# Mutating a minibinder against nitrile hydratase

Our target is nitrile hydratase: MSEDHGHDHAEIGPEDEHPGLQWDVSLSERAKRSLAMHELLIEKGVVTNEEVETASNNLRRRTPADGAKVVAKAWADPEFKQRLLDDAREAVYELGYSLAHDAELSVVENTKDVHHVVVCTLCSCYPSSLLGPPPDWYKSFAYRQRTVIEPRSVMREFGLELSQDIQVRVVDSSADQRYLVLPERPAGTDGLTEEQLADLVTRDSMIGVTNPLSPEGAPIS

Our starting minibinder is: MKILEIMDDGDILAFKILKDDGSEVQVVFMLEGKDLLDVLVFGDADDDELDEILDLVIDDLREKMR

Predicted starting complex, target first:
Amino acid sequence: MSEDHGHDHAEIGPEDEHPGLQWDVSLSERAKRSLAMHELLIEKGVVTNEEVETASNNLRRRTPADGAKVVAKAWADPEFKQRLLDDAREAVYELGYSLAHDAELSVVENTKDVHHVVVCTLCSCYPSSLLGPPPDWYKSFAYRQRTVIEPRSVMREFGLELSQDIQVRVVDSSADQRYLVLPERPAGTDGLTEEQLADLVTRDSMIGVTNPLSPEGAPIS
Amino acid sequence: MKILEIMDDGDILAFKILKDDGSEVQVVFMLEGKDLLDVLVFGDADDDELDEILDLVIDDLREKMR
């Protein structure tokens, strides 16, 4: 089994391949059916090719950088952190980020005693305007089913082994409720700027399947 | 085929479909405002079955996207 600690930044690529989530043959077949349904929607005039391409391009332009900035701000500013936990939509608006549509956002805080992991058992809902497009493993049947039943095993496949003293909480998204994990601030970061702190925050740590990068794993500015 | 259940909630419009062989397919339309972001299909369906399923749900989908 290949162990890969290579989530240096919130980059999508080979590091998103996870053995227990990659053997989901139904993910490949599901992607084919989604493509076929998109083609049918175009044929029947529900959407145009241009509309599908525009929506796809808009989604691809989203990155986890905005979520990372929200997390870094919360780490550096306890008053902002409290506002973020109280009313995430208004708090991210302070930073200039508008959440798409009417879905509510809840930020769930990891502490030394509690660790959250986000799933959407119905589909693949998450706050893509802050986190960028969901990775294929997040949409997989394996992730959606296994995270509810065996969250520690799933996190272990991402290289995260949590102490048994830490309570693991699985939060399940819905159409009108999205979640973002506020990870615990890594040790050894007292001298870092908010920009440097944001470099430690990954998409996967805001989903909760990993912790943020350590300062050793991030560029020194 | 027939619709067993419709979930119309926020940015999600989802249908649970009973196929003639007794198996189920779930189709989930993910929206952002009036834009279709993605469509997910859970369960087995060939292209002819997908066409039939879309015909069953297309009016509801168009109404949601208005």
């Amino acid at each position: 089994m290949s162990e890969d600690h290579g989530h240096d930044h919130a980059e999508i690529g080979p590091e998103d391949e996870h053995p227990g989530l990659q053997w989901d043959v139904s993910l490949s077949e599901r992607a084919k059916r989604s493509l076929a349904m998109h083609e049918l929607l175009i044929e029947k005039g529900v959407v145009t090719n241009e509309e599908v391409e525009t929506a796809s391009n808009n989604l691809r332009r989203r990155t986890p950088a905005d979520g990372a900035k929200v997390v870094a701000k919360a780490w550096a500013d306890p008053e902002f952190k409290q506002r973020l936990l109280d009313d995430a939509r208004e708090a991210v608006y302070e930073l200039g980020y508008s959440l798409a549509h009417d879905a509510e956002l809840s930020v769930v805080e990891n502490t030394k005693d509690v660790h959250h992991v986000v799933v959407c058992t119905l589909c693949s809902c998450y706050p893509s305007s802050l986190l960028g497009p969901p990775p294929d493993w997040y949409k997989s049947f394996a992730y959606r089913q296994r995270t509810v039943i065996e969250p520690r095993s799933v996190m272990r496949e991402f290289g995260l082994e949590l102490s048994q003293d830490i309570q693991v909480r699985v939060v399940d998204s819905s159409a009108d409720q999205r979640y973002l994990v506020l990870p615990e601030r890594p040790a050894g970061t007292d001298g870092l700027t908010e920009e440097q702190l944001a470099d430690l925050v990954t998409r996967d740590s805001m989903i909760g399947v990993t912790n943020p990068l350590s300062p050793e794993g991030a560029p020194i500015s | 085929m027939k619709i067993l259940e419709i979930m119309d909630d926020g940015d999600i419009l989802a249908f649970k479909i009973l196929k003639d062989d007794g198996s189920e397919v779930q189709v989930v339309f993910m929206l952002e405002g009036k834009d279709l972001l993605d469509v997910l299909v859970f369960g087995d369906a060939d292209d002819d079955e997908l066409d039939e399923i879309l015909d069953l749900v297309i009016d509801d989908l168009r109404e949601k996207m208005r």

Every structure and outcome here comes from computation, so none of them reports a measurement.

## 1. M30L and V41Q

The sequence containing M30L and V41Q is predicted to bind far more loosely than our starting template. Binder V41 rests against target R33, while M30 only grazes target S124. The candidate cannot be placed reliably, so we cannot tell which mutation does the damage. We keep the template.

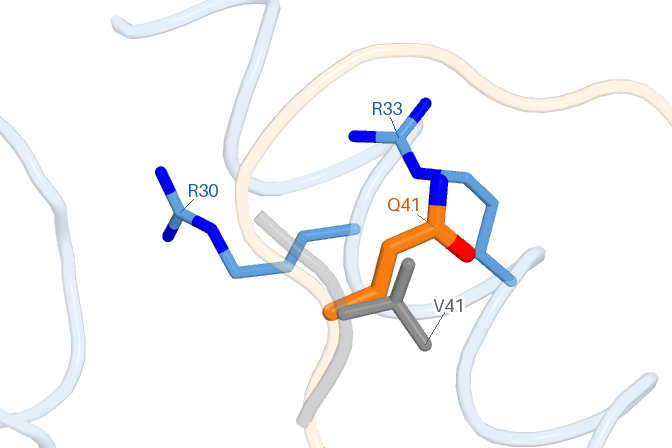
V41Q is laid onto the template's pose near target R30 and R33, with the old side chain gray, the new one orange and target residues blue. Each close-up shows one of several predicted models, with close polar atoms joined by dashes; the discussion ignores those that don't recur across predictions.

## 2. D11T and M30S

If D11T and M30S go ahead, we expect the template to remain the better binder. Its D11 hydrogen-bonds to target H101 and forms a salt bridge with target R178. Neutral threonine cannot keep that bridge, which may contribute, but we have no dependable structure to check. We drop both mutations.

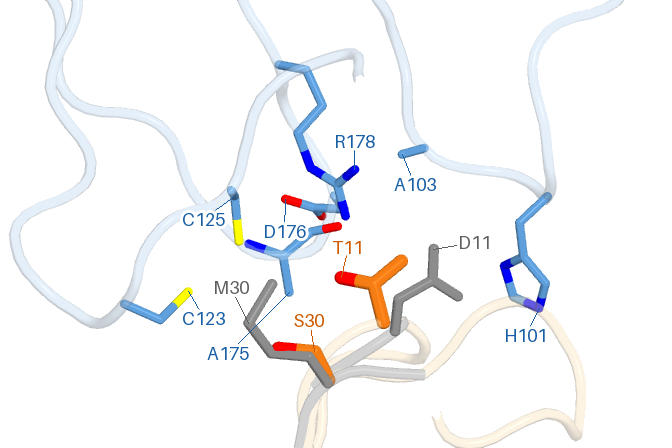
D11T and M30S are laid onto the template's pose near target H101, C123 and R178.

## 3. E32D and G33Q

Give the binder E32D and G33Q, and it is predicted to bind much worse. Binder E32 pairs with target R62, and G33 sits in a loop near target H101. Aspartate may be too short, or the loop may need glycine's flexibility; the modelled complex is too uncertain to say. The template stays.

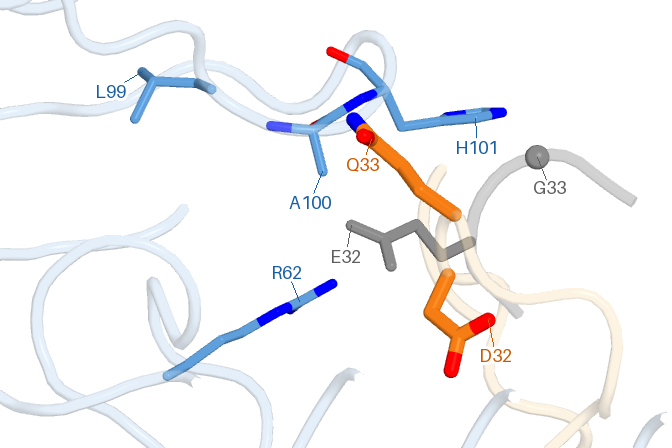
E32D and G33Q are laid onto the template's pose beside target R62, A100 and H101.

## 4. D9F and I12T

Relative to the template, D9F and I12T make a far better predicted binder. In the binder's loop, D9 touches target A175 but holds its negative charge close to target D176. F9 keeps the A175 contact, adds target C123 and C125, and hydrogen-bonds through its backbone to target R178. Position 12 trades target C125 for C123, and binder D44 gains a salt bridge with target R33.

Replacing repulsion with nonpolar packing is a plausible explanation, though neither mutation is tested alone. This candidate becomes our template.

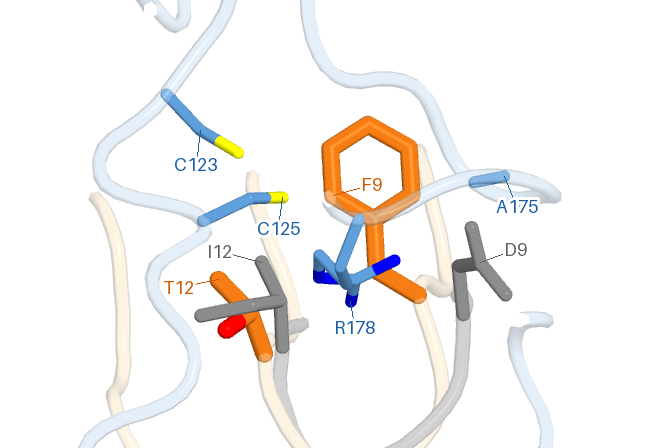
D9F and I12T appear near target C123, C125, A175 and R178, with the old binder laid onto the new pose.

## 5. M30N

The sequence containing M30N binds far more loosely in the prediction. Binder M30, on the third strand, now lies against target S124, whereas asparagine finds no lasting partner. The binder shifts, separating its T12 from target C123 and its D38 from target K139. Methionine's longer, nonpolar side chain seems to steady this region, and we keep it.

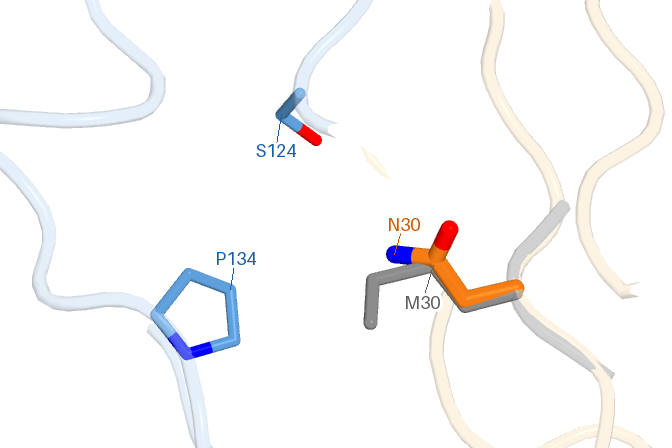
M30N is shown with target S124 and P134.

## 6. F29I and L54F

If we make F29I and L54F, the template is expected to bind better by a wide margin. Binder F29 touches target M37 and L41, while L54, on the binder's helix, nestles among target M37, L40, L41 and K44. A ring at 54 might crowd that patch, but without a trustworthy structure this is conjecture. We take neither mutation.

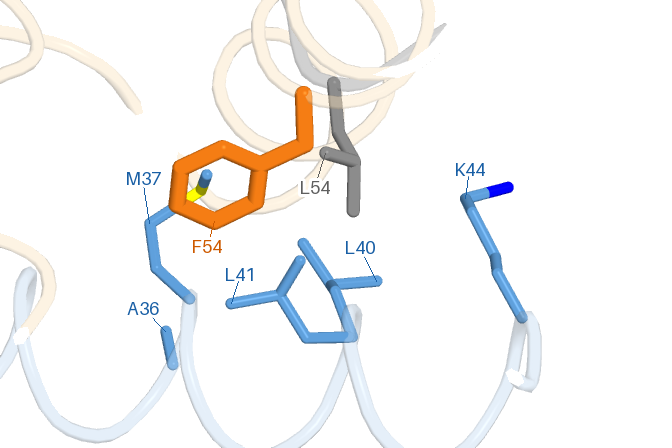
L54F is laid onto the template's pose among target M37, L40, L41 and K44.

## 7. T12I and V28E

Given T12I and V28E, the binder is predicted to bind better. Isoleucine reaches target C125 as well as C123. On the third strand, E28 keeps valine's contact with target C123, adds hydrogen bonds to the backbone and side chain of target S124, and forms a salt bridge with target R144.

Glutamate appears to suit these polar neighbours, although the extra packing at 12 may help too. We carry both forward.

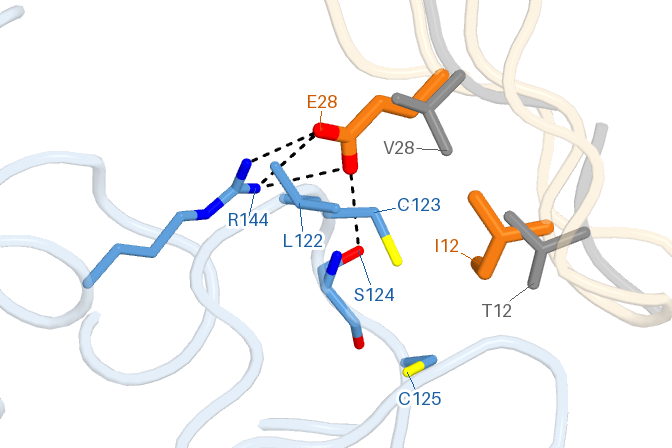
T12I and V28E are shown with target C123, S124, C125 and R144.

## 8. L54D

Compared with the new template, L54D makes a far poorer predicted binder. We lose the leucine that fits against target M37, L40, L41 and K44, and no convincing complex emerges. Burying a short, charged side chain against this largely nonpolar surface is probably costly, even with a lysine nearby. Leucine stays.

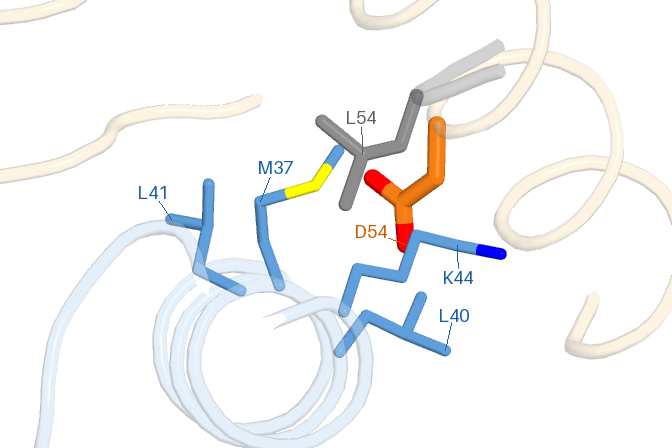
L54D is laid onto the template's pose among target M37, L40, L41 and K44.

## 9. I12A and L36P

The sequence containing I12A and L36P is computed to bind much more loosely. In the template, I12 meets target C123 and C125, and L36 meets target V47. Alanine offers less packing surface, and proline could distort the fourth strand. With the candidate's placement uncertain, either might be responsible, and we leave both behind.

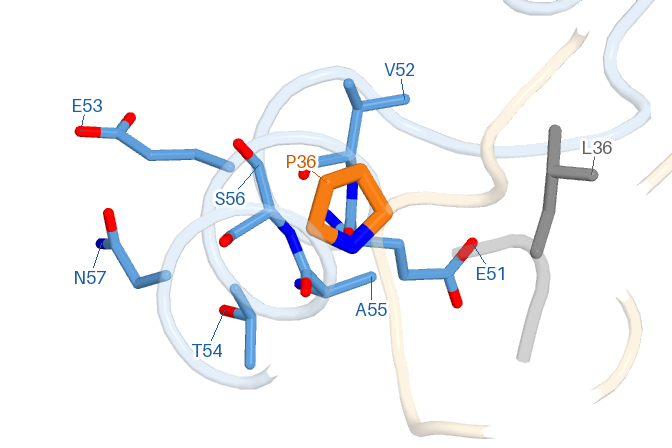
L36P is laid onto the template's pose beside target residues E51 through N57.

## 10. V27I and F29V

If V27I and F29V go ahead, we expect the candidate to roughly match the template. Position 27 only brushes target M37 either way. Position 29 lets go of target L41, but binder L36 and V39 pick up that leucine, perhaps compensating for the missing ring. The template is unchanged.

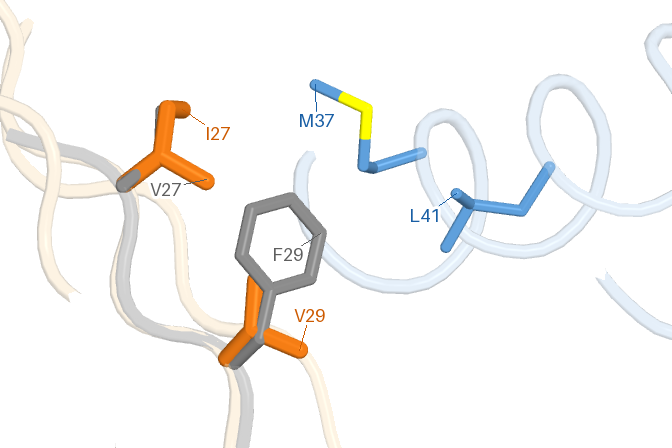
V27I and F29V are shown with target M37 and L41.

## 11. F9M

Give the binder F9M, and its predicted binding improves. Methionine retains the ring's contacts with target L122, C123, S174 and A175, along with the backbone hydrogen bond to target R178. It also reaches target C125, which F9 no longer does in this template, and binder M7 settles against target L122. A flexible side chain may follow these loops more closely. This is our new template.

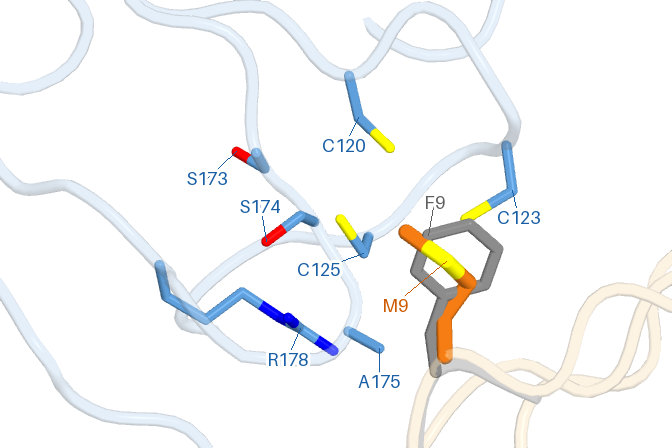
F9M is shown with target C123, C125, S174, A175 and R178.

## 12. D47L and L54W

Relative to the template, D47L and L54W make a much poorer binder in the prediction. Position 47 has little target contact before or after. W54 keeps target L41 and K44 but loses M37 and L40, while binder L50 and I58 part from target R33 and K44, respectively. Tryptophan's bulk may unseat the helix, and new contacts with target W23 apparently cannot compensate. We keep the template.

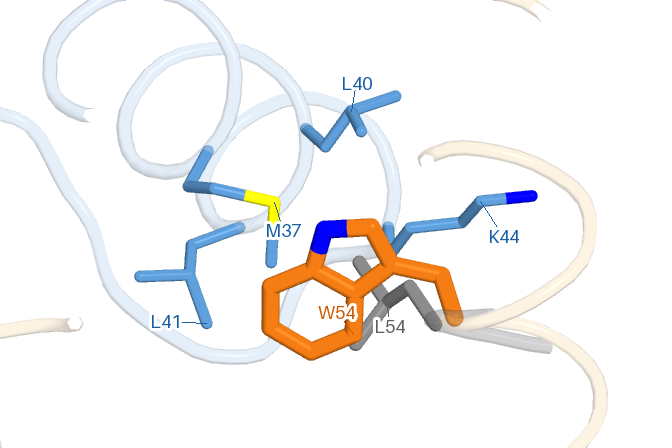
L54W is shown with target M37, L40, L41 and K44.

## 13. L36F and V39Y

The sequence containing L36F and V39Y is predicted to bind far more loosely. Yet both rings reach more of the target: F36 adds L41 and V46, while Y39 adds packing with S34 and L41 and a hydrogen bond to H38. Meanwhile, binder F29 loses target L41, and binder F42 loses target R30. Crowding is possible, but the contacts do not readily explain so large a drop. We discard the pair.

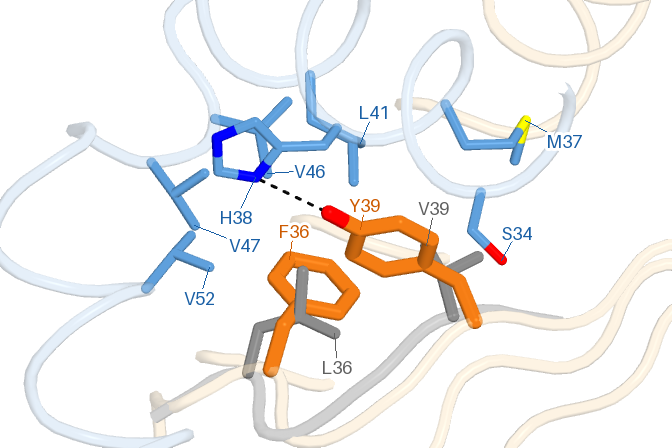
L36F and V39Y are shown with target S34, H38, L41, V46 and V47.

## 14. L36V

If we make L36V, candidate and template are expected to bind about equally. Position 36 exchanges target V47 for L41. Other gains and losses may cancel out: target R30, for example, loses binder F42 but pairs with binder D38. We stay with leucine.

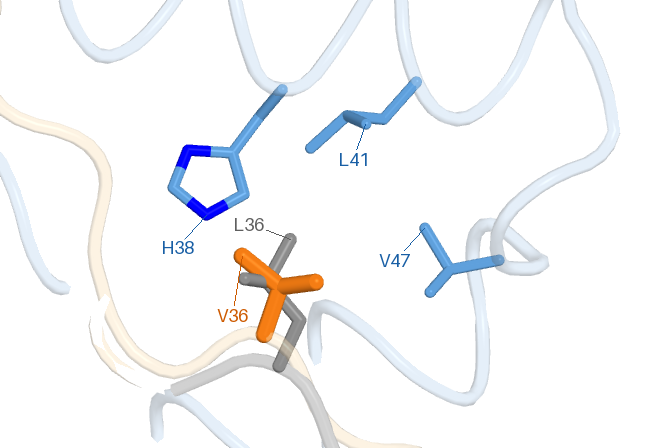
L36V is shown with target H38, L41 and V47.

## 15. E32V and D44M

Given E32V and D44M, the binder is predicted to bind worse. Binder E32 and D44 form salt bridges with target R62 and R33, respectively, and their uncharged replacements merely skim those arginines. Lost charge pairing is the likely cost, though we cannot divide it between the sites. Both acids stay.

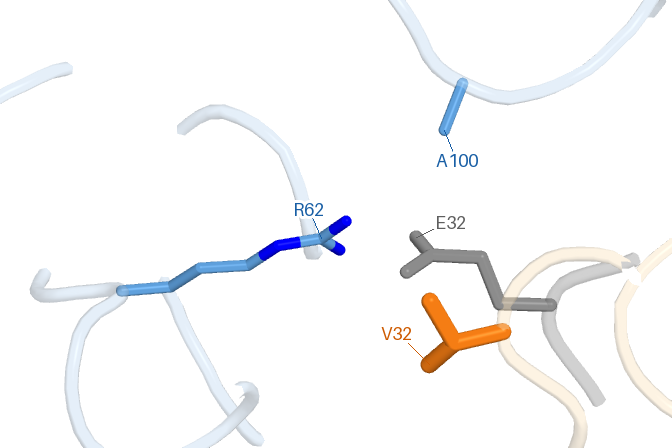
E32V is shown with target R62 and A100.

## 16. I58P

Against the template, I58P makes a far poorer predicted binder. Binder I58 leans on target K44 and V46; proline holds neither, and binder M65 also loses target V46. Lacking a backbone amide hydrogen, proline probably disrupts the helix. We retain isoleucine.

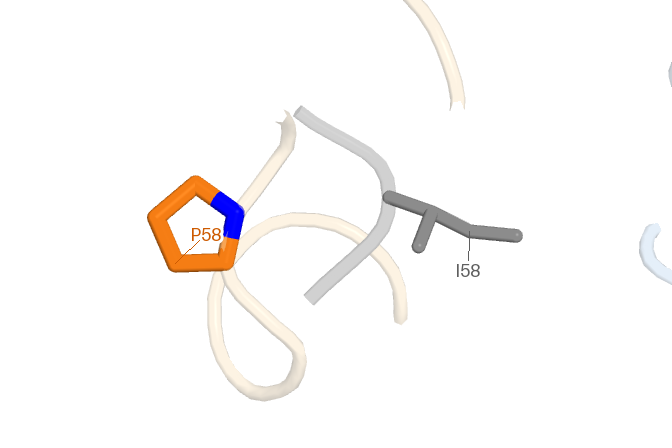
I58P is shown with the old binder laid onto the new pose and no target residue close enough to draw.

## What this target wants

Candidate 11 is our best overall, with far better predicted binding than the start and the net mutations D9M and V28E: MKILEIMDMGDILAFKILKDDGSEVQVEFMLEGKDLLDVLVFGDADDDELDEILDLVIDDLREKMR

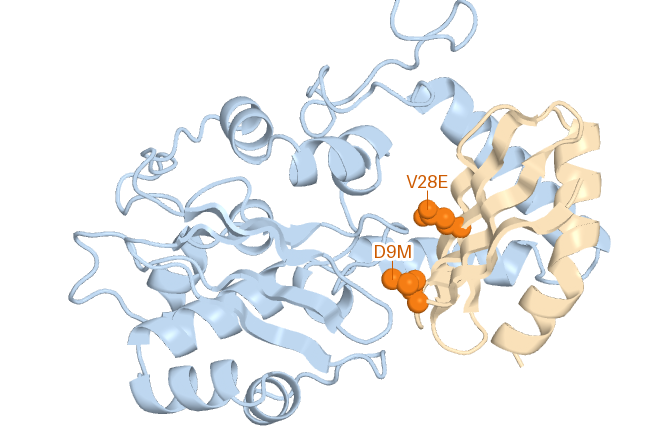
The final complex shows the target in pale blue, the binder in pale orange and side chains that differ from the start as orange spheres.

So what do the predictions favor? Around target C123 and C125, they favor nonpolar side chains at binder positions 9 and 12, with methionine ahead of phenylalanine at 9, and they favor keeping binder M30 nearby. They also favor acids facing arginines: binder D11, E28, E32 and D44 meet target R178, R144, R62 and R33, respectively, although none is tested alone.

Along the target stretch from M37 to V47, they favor medium-sized hydrophobic residues, notably binder L54 and I58, with V39 on the adjoining strand. Valine is tolerated at binder position 36, and at 29 alongside V27I. They argue against aspartate at 54, asparagine at 30 and proline at 58 and, from paired mutations only, against proline at 36 and aromatic rings at 36, 39 and 54.